Tuning an antibody Fv against a TACK group ferredoxin

The starting design is an antibody Fv modelled against a ferredoxin from the TACK group of archaea. All structures and outcomes here are predictions, made by evaluating computer-built interfaces rather than by experiment.

Target: MVSYNIIVDRRLCKGCSICVEVCPRKALKMNGVCKETGYPNPVLTGECVGCRLCMWFCPDQAIAVEKVTR

Starting design: VH: QVQLQESGPGLVKPSETLSVTCTVSGGSISEGDYMWGWIRQPPGKGLEWIGSIFNVEHTLYNPSLKSRVTISVDTSKNQFSLKLSSVTAADTAVYYCARLTRRILRGPRGRAAIYIDHWGQGTLVTVSS VL: DIQMTQSPSTLSASVGDSVTITCRASQSVIDWVAWYQQKPGKAPKLLIYKASSLQSGVPSRFSGSGSGTEFTLTISSLQPDDFATYYCQQTYGVLFTFGQGTKLEIK

This is the structural model for those sequences.
């Protein structure tokens, strides 16, 4: 089974939430936070389909999509 | 060097579907970190973003047009197409295809930028009885 | 929706003048603004991306500045070839909206 996860560099993310807006599955929410910066961060709350739109639109290069094989 | 060329019928009747195709040469539509988009410009007016397609299947549409717009890709012909249904005279415009690129600029904390780096020449589509 | 409001709508100037065109975003777009030049009957041409980066082949008399919500395109020492319509565009939100354009006319 192939699934996808997201990886967030919490210190790079500045909480713009564009990744939440562009996700075609609405699989992201700004439920995380970086303690050091205070910015909210995206968290995967649904199923990611691996499209990489969130990476494309991230101005801070703070989010990546990881393929998970098992 | 990438080039984009629009094609399609120049005249469409009201209530029918407008269809324009963009042929890409000098590069592959399915390769790289590019997004492909459609823009229109009514005669004498400004530019309006219609929508885009990323990785040949992921579309983003202008909400004002979303119910009527389909963007699709034919990778075997290296083309992408716009269909706009239920047209009226208000849909008369020059239709441009475009390539958007994402570029990371140099510097200690280089940030990404997205912009249109190539435009097609445009094709006028008139909606008239 | 991120709206881009461009001013002025029309600008009259003479060869050799310096002009500034302003674009205001309805919310922060950081520095994700591009500027395009369009001549009658032609497709737009990229001048500036990322608010201030000059596209290859564009004369250095074109410059851009700004971040957040306020952006400017400056053309120093206008040449006859610069009389055209100019558009800003934001690419931060999903719509990639344009300003309504500024027509630069010869005085």
């Amino acid at each position: 089974m192939v699934s996808y996860n997201i990886i967030v560099d919490r210190r790079l993310c500045k909480g713009c939430s564009i990744c939440v807006e562009v996700c075609p599955r609405k699989a992201l929410k700004m439920n995380g936070v970086c303690k050091e910066t205070g910015y909210p961060n995206p968290v995967l709350t649904g199923e990611c389909v691996g499209c990489r739109l969130c990476m494309w639109f991230c101005p801070d290069q703070a989010i990546a999509v990881e393929k998970v094989t098992r | 060097q990438v080039q984009l060329q629009e094609s399609g019928p120049g005249l469409v009747k009201p209530s029918e579907t407008l269809s324009v195709t963009c042929t890409v040469s000098g590069g592959s539509i399915s390769e790289g970190d590019y997004m492909w988009g459609w823009i229109r410009q009514p005669p004498g007016k400004g530019l309006e973003w219609i929508g885009s397609i990323f990785n040949v299947e992921h579309t983003l549409y202008n909400p004002s047009l979303k119910s009527r717009v389909t963007i699709s890709v034919d990778t075997s012909k290296n083309q992408f197409s716009l269909k706009l249904s239920s047209v009226t005279a208000a849909d008369t415009a020059v239709y441009y295809c475009a390539r958007l690129t994402r570029r990371i600029l140099r510097g200690p904390r280089g940030r990404a930028a997205i912009y249109i780096d190539h435009w097609g020449q445009g094709t006028l589509v008139t909606v008239s009885s | 929706d991120i709206q881009m409001t461009q001013s002025p709508s029309t600008l009259s100037a003479s060869v050799g003048d310096s002009v500034t065109i302003t674009c205001r975003a309805s919310q922060s777009v950081i520095d994700w603004v591009a500027w395009y030049q369009q001549k009658p009957g032609k497709a737009p041409k990229l001048l500036i991306y990322k608010a201030s980066s000059l596209q290859s082949g564009v004369p250095s008399r074109f410059s851009g500045s700004g971040s957040g919500t306020e952006f400017t395109l400056t053309i120093s020492s206008l040449q006859p070839d610069d009389f055209a319509t100019y558009y800003c565009q934001q690419t931060y939100g999903v719509l990639f909206t344009f300003g309504q354009g500024t027509k630069l006319e010869i005085k």

Numbering runs sequentially along each chain. Binder residues are marked HC (heavy chain) or LC (light chain), and unmarked residues belong to the target.

The Fv sits over a helix bearing Leu53, Trp56 and Phe57. HC Met35, HC Phe54 and HC Ile114 gather around Trp56, while HC Arg102 hydrogen-bonds to the target's backbone. The light chain covers Phe57, the loop residue Pro59, and a second helical stretch carrying Ile18, Glu21 and Val22.

1. With HC R111E and LC V94P, computed binding goes up. HC Arg111 forms a salt bridge with Asp60 but lies near the like-charged Lys14; glutamate gives up both and merely grazes Gln61. LC Pro94 keeps the valine's contacts with Glu21 and Val22 and adds Phe57. Either relief of repulsion or fuller packing could explain the gain. Both substitutions enter the running best.

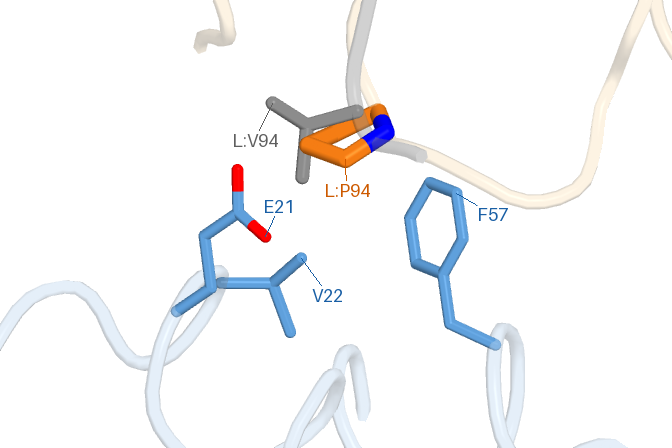
LC V94P beside the target's Glu21, Val22 and Phe57, with the old side chain gray, the new one orange and target residues blue. In every panel, a dashed line is a polar contact in that particular model; a bond that most other predictions lack is treated as absent in the text.

2. LC W32Q leaves computed binding about level. The tryptophan in CDR-L1 rests against Pro59, which glutamine only brushes. Contacts gained and lost elsewhere may cancel out, and the running best keeps tryptophan.

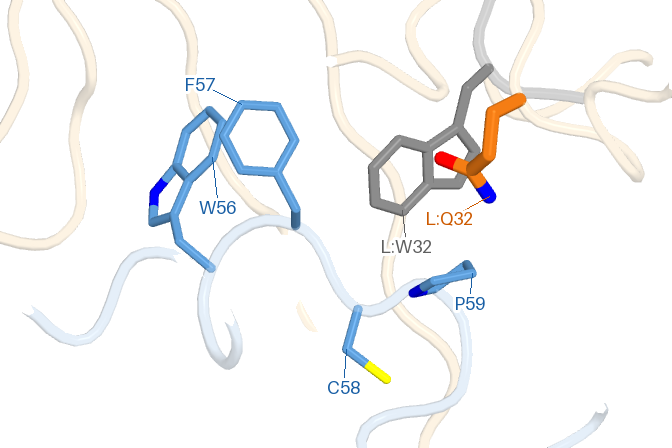
LC W32Q near the target's Phe57, Cys58 and Pro59.

3. The combination of HC L60F, HC Y115A, LC I30R and LC Y92F ranks higher. At HC 60, in CDR-H2, leucine reaches only Phe57, whereas the larger phenylalanine spans a hydrophobic patch of Val22, Leu53 and Phe57. LC Arg30 trades the isoleucine's contact with Pro59 for contact with Lys14 and a salt bridge to Asp60. LC Phe92 meets Ile18 and Pro59 as tyrosine does, and neither residue at HC 115 holds a lasting contact. The new packing and charge pair are plausible causes, though neither is isolated. All four substitutions carry forward.

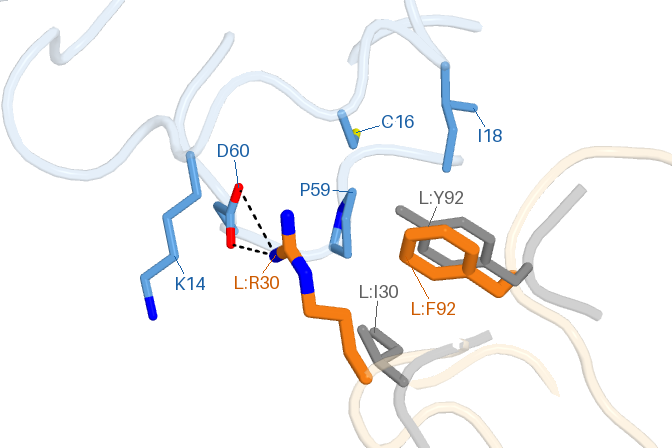
LC Y92F and LC I30R with the target's Lys14, Ile18, Pro59 and Asp60.

4. Together, HC G32A, HC L100Q, HC R102Y and LC F92L come out far behind in the prediction. The complex cannot be placed reliably, so the new contacts are unknown. In the running best, HC Arg102 lies against Trp56 and hydrogen-bonds to its backbone, and LC Phe92 covers Ile18 and Pro59; the other two positions make little or no contact. Losing the arginine is one possible cause.

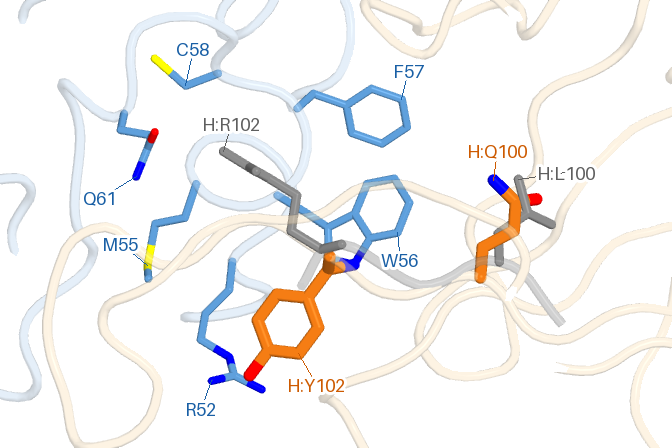
HC R102Y and HC L100Q near the target's Met55, Trp56 and Phe57.

5. Computed binding goes down sharply with HC F54L, HC F60W, HC I114P and LC F92Y. The pose moves: HC Leu54 exchanges Leu53 for Arg52, and HC Trp60 meets Cys51 and Leu53 but leaves Val22 and Phe57. HC Pro114 still touches Trp56 and Phe57, while LC Tyr92 swaps its nonpolar contacts for a hydrogen bond to Glu21. Reshaping several hydrophobic side chains at once may spoil their joint fit.

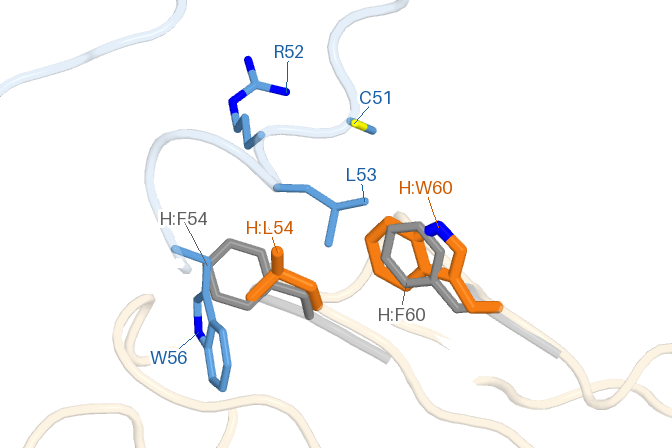
HC F54L and HC F60W with the target's Cys51, Arg52, Leu53 and Trp56, the old binder overlaid on the new pose.

6. LC P94M ranks lower. Methionine at this CDR-L3 position touches the same Glu21, Val22 and Phe57 as proline, but HC Phe60 loses Val22. The longer, more flexible side chain may disturb its neighbour, or the loop may benefit from proline's rigidity.

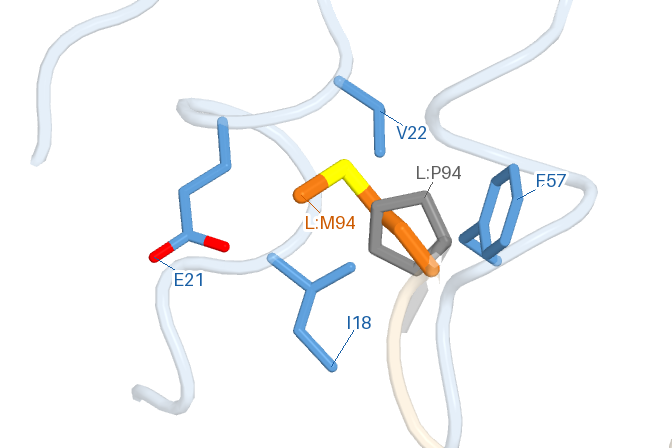
LC P94M among the target's Ile18, Glu21, Val22 and Phe57.

7. The pair LC R30I and LC P94G comes out far behind in the prediction. Isoleucine returns to Pro59, giving up Lys14 and the salt bridge with Asp60. Glycine, lacking a side chain, loses Glu21 and Val22 and scarcely reaches Phe57. New CDR-H3 contacts with Pro59 and Gln61 apparently cannot make up for these losses.

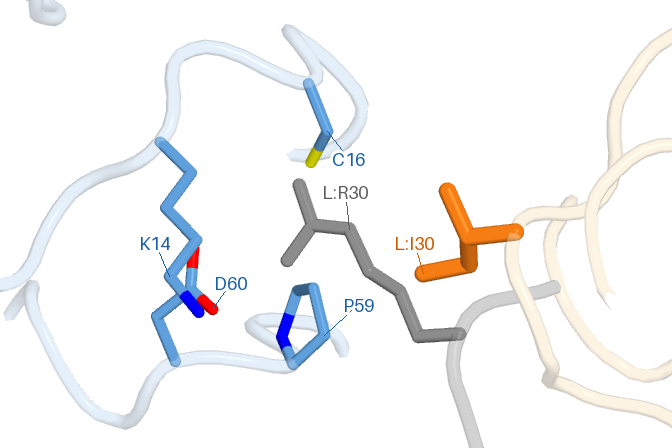
LC R30I near the target's Lys14, Pro59 and Asp60.

8. HC F60Q brings computed binding down. Glutamine only skims Val22 and Leu53 and misses Phe57, all of which phenylalanine covers. As a lone substitution, it is good evidence that this greasy patch prefers a nonpolar ring to a polar amide.

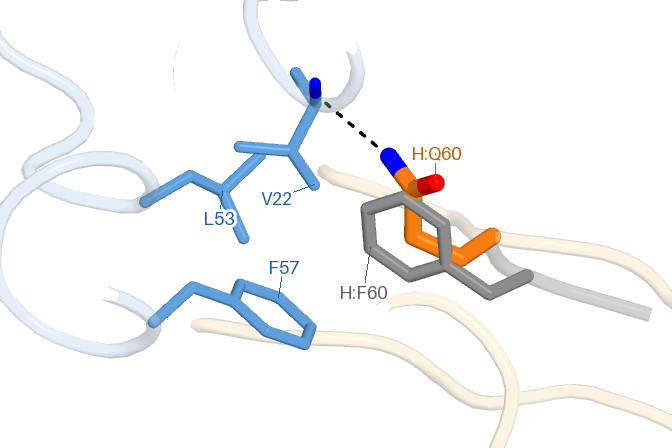
HC F60Q facing the target's Val22, Leu53 and Phe57.

9. With HC D33M and HC N55V, the design ranks far lower. In this running best, HC Asp33 in CDR-H1 forms a salt bridge with Arg52. Methionine keeps the backbone hydrogen bond to Trp56 and lies against both residues, but cannot pair with the charge. HC Val55 loses the asparagine's faint contacts with Cys51 and Arg52. The surroundings of Arg52 may favor polar partners.

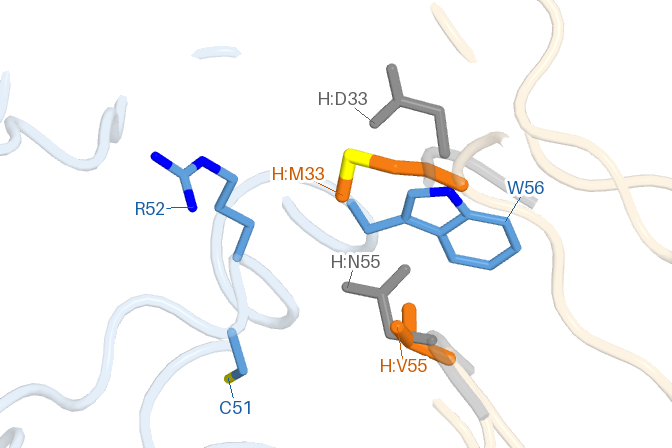
HC D33M and HC N55V beside the target's Cys51, Arg52 and Trp56.

10. LC W32Q, LC F92Y, LC G93S and LC P94I together come out behind in the prediction. LC Gln32 keeps Pro59 but loses Cys58, LC Tyr92 exchanges Pro59 for Cys16, LC Ser93 remains marginal, and LC Ile94 loses Glu21. HC Phe60 also lets go of Val22 and Phe57. As in trial 6, replacing the proline coincides with poorer packing by this neighbouring ring.

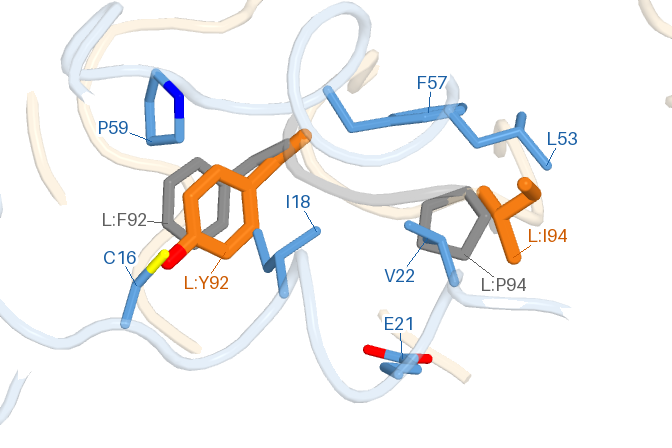
LC P94I and LC F92Y with the target's Cys16, Ile18, Glu21, Val22 and Phe57.

11. HC F60L, HC R102G, LC F92N and LC F96N send computed binding far down. HC Leu60 retains only Phe57, and HC Gly102 loses the arginine's hydrogen bond and most of its contact with Trp56. LC Asn92 makes only glancing contacts, and LC Asn96 leaves Phe57. HC Arg103 picks up hydrogen bonds to the backbone of Trp56 and Phe57, which seemingly cannot offset the removal of three aromatic rings and the original arginine.

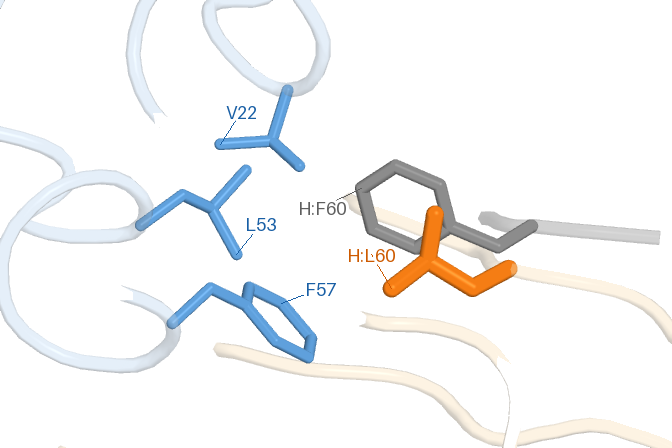
HC F60L opposite the target's Val22, Leu53 and Phe57.

12. A design with HC D33W and LC F92M ranks lower. HC Trp33 keeps the backbone bond to Trp56 and spreads over Arg52, Met55 and Trp56, but forfeits the salt bridge. LC Met92 loses Pro59 and has only a light hold on Ile18. As in trial 9, extra bulk at HC 33 may not repay the lost charge, though both trials include a second substitution.

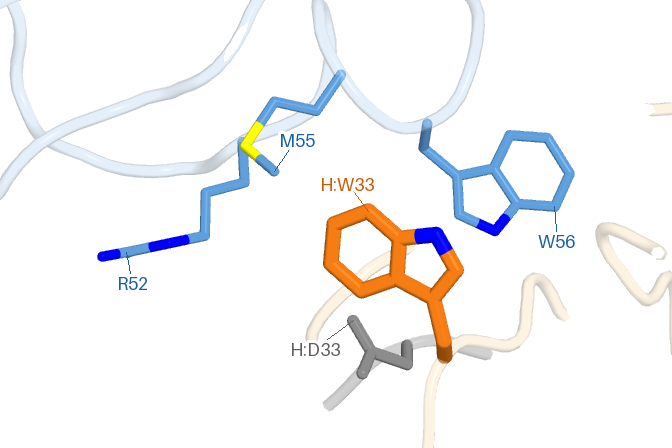
HC D33W beside the target's Arg52, Met55 and Trp56.

13. LC W32Q, tried alone on the present running best, comes out ahead in the prediction. Glutamine keeps Pro59 and gives up Cys58, and LC Phe92 also leaves Pro59. Meanwhile CDR-H3 engages further: HC Ile104 meets Gln61, HC Glu111 forms a salt bridge with Lys14, and HC Ala112 makes a backbone hydrogen bond with Pro59. The smaller side chain may let this loop settle. Since the same substitution is neutral in trial 2, its value appears to depend on the changes from trial 3. It joins the running best.

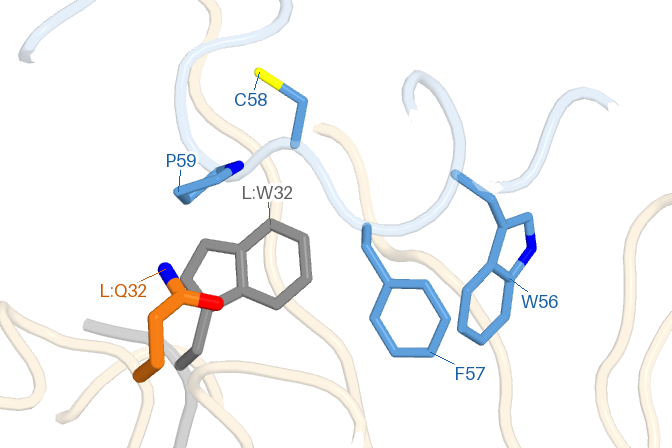
LC W32Q near the target's Phe57, Cys58 and Pro59.

14. HC H58Y ranks about the same. Tyrosine and histidine both lie against Pro24, Cys51 and Leu53, suggesting that either flat ring serves here. The running best keeps histidine.

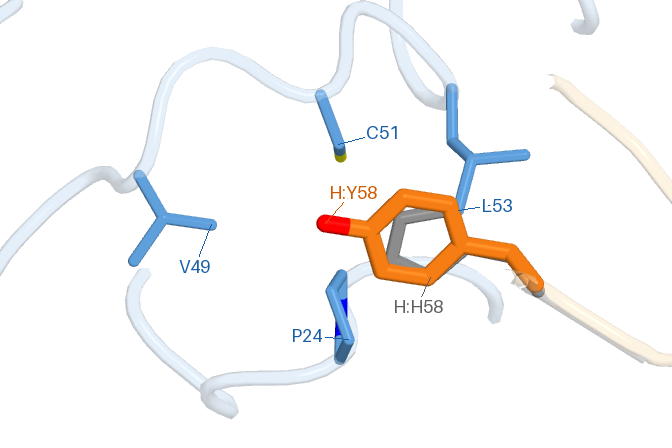
HC H58Y against the target's Pro24, Cys51 and Leu53.

15. With HC V56S, computed binding is essentially unchanged. Neither side chain makes a persistent contact with the target. The salt bridge from HC Glu111 to Lys14 disappears, which cautions against crediting that bond alone for the gain in trial 13. Valine stays.

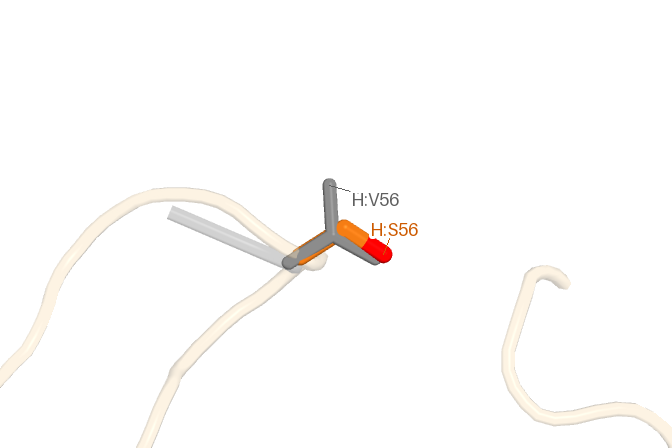
HC V56S, with no target residue near enough to draw.

16. The set HC Y34R, HC F54E, HC R102S and LC G93K ranks far lower. HC Glu54 abandons Leu53 and Trp56, and HC Ser102 touches Trp56 without the arginine's backbone bonds to Met55 and Trp56. HC 34 stays peripheral, LC Lys93 reaches Val22, and the binder changes position. A charge in place of a hydrophobic ring, along with the missing hydrogen bonds, probably loosens the hold on the helix.

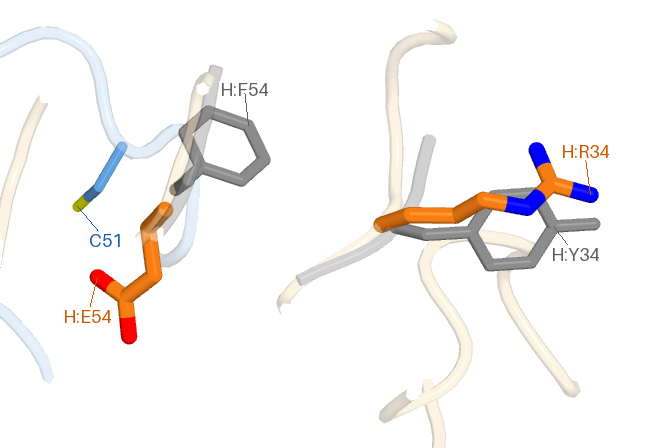
HC F54E and HC Y34R with the target's Cys51, the old binder overlaid on the new pose.

17. Computed binding goes down with HC F60T and HC I114V. Threonine loses the whole patch of Val22, Leu53 and Phe57, while the shorter valine keeps Trp56 but not Phe57. LC Pro94 also loses Val22 and Phe57. The smaller side chains likely leave this nonpolar surface underfilled.

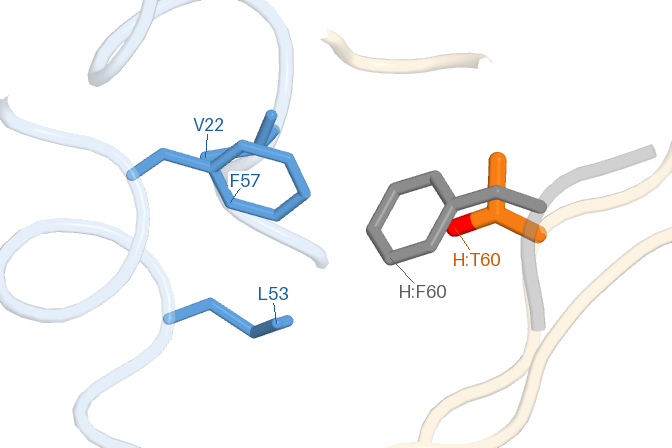
HC F60T facing the target's Val22, Leu53 and Phe57.

The best design overall is the one from trial 13, carrying HC L60F, R111E and Y115A with LC I30R, W32Q, Y92F and V94P. It ranks far higher than the start in predicted binding, and its interface is modelled with confidence.

Final design: VH: QVQLQESGPGLVKPSETLSVTCTVSGGSISEGDYMWGWIRQPPGKGLEWIGSIFNVEHTFYNPSLKSRVTISVDTSKNQFSLKLSSVTAADTAVYYCARLTRRILRGPRGEAAIAIDHWGQGTLVTVSS VL: DIQMTQSPSTLSASVGDSVTITCRASQSVRDQVAWYQQKPGKAPKLLIYKASSLQSGVPSRFSGSGSGTEFTLTISSLQPDDFATYYCQQTFGPLFTFGQGTKLEIK

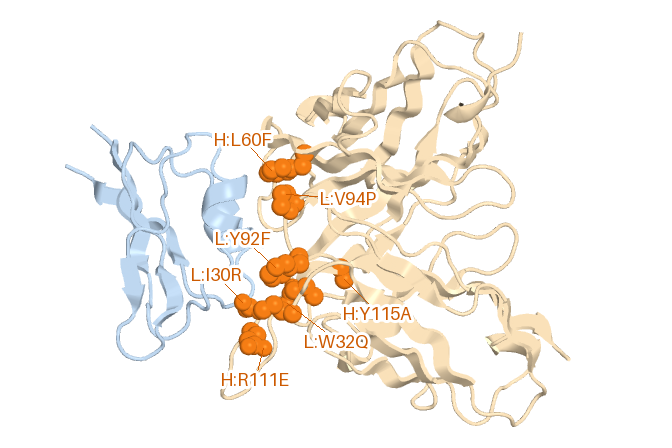
The whole final complex, with the target pale blue, the binder pale orange and side chains that differ from the start as orange spheres.

The predictions favor close hydrophobic cover of the target's Val22, Leu53, Trp56 and Phe57. Single substitutions support phenylalanine at HC 60 and proline at LC 94. HC Met35, HC Phe54, HC Ile114 and LC Phe96 complete the cover, LC Phe92 meets Ile18, and HC 58 accepts histidine or tyrosine.

Around this core, the predictions favor polar partners: HC Arg102 for the backbone of Met55 and Trp56, LC Arg30 for Asp60, and HC Glu111 near Lys14. HC Asp33 also seems worth keeping, although its salt bridge with Arg52 is absent from the final model. These preferences rest on combined substitutions and are less certain. Glutamine is favored at LC 32 once the other final substitutions are in place.

The changes to avoid, by these predictions, are small or polar side chains over the hydrophobic patch, replacement of LC Pro94, and combinations that remove HC Arg102 or exchange a charged partner for nonpolar bulk.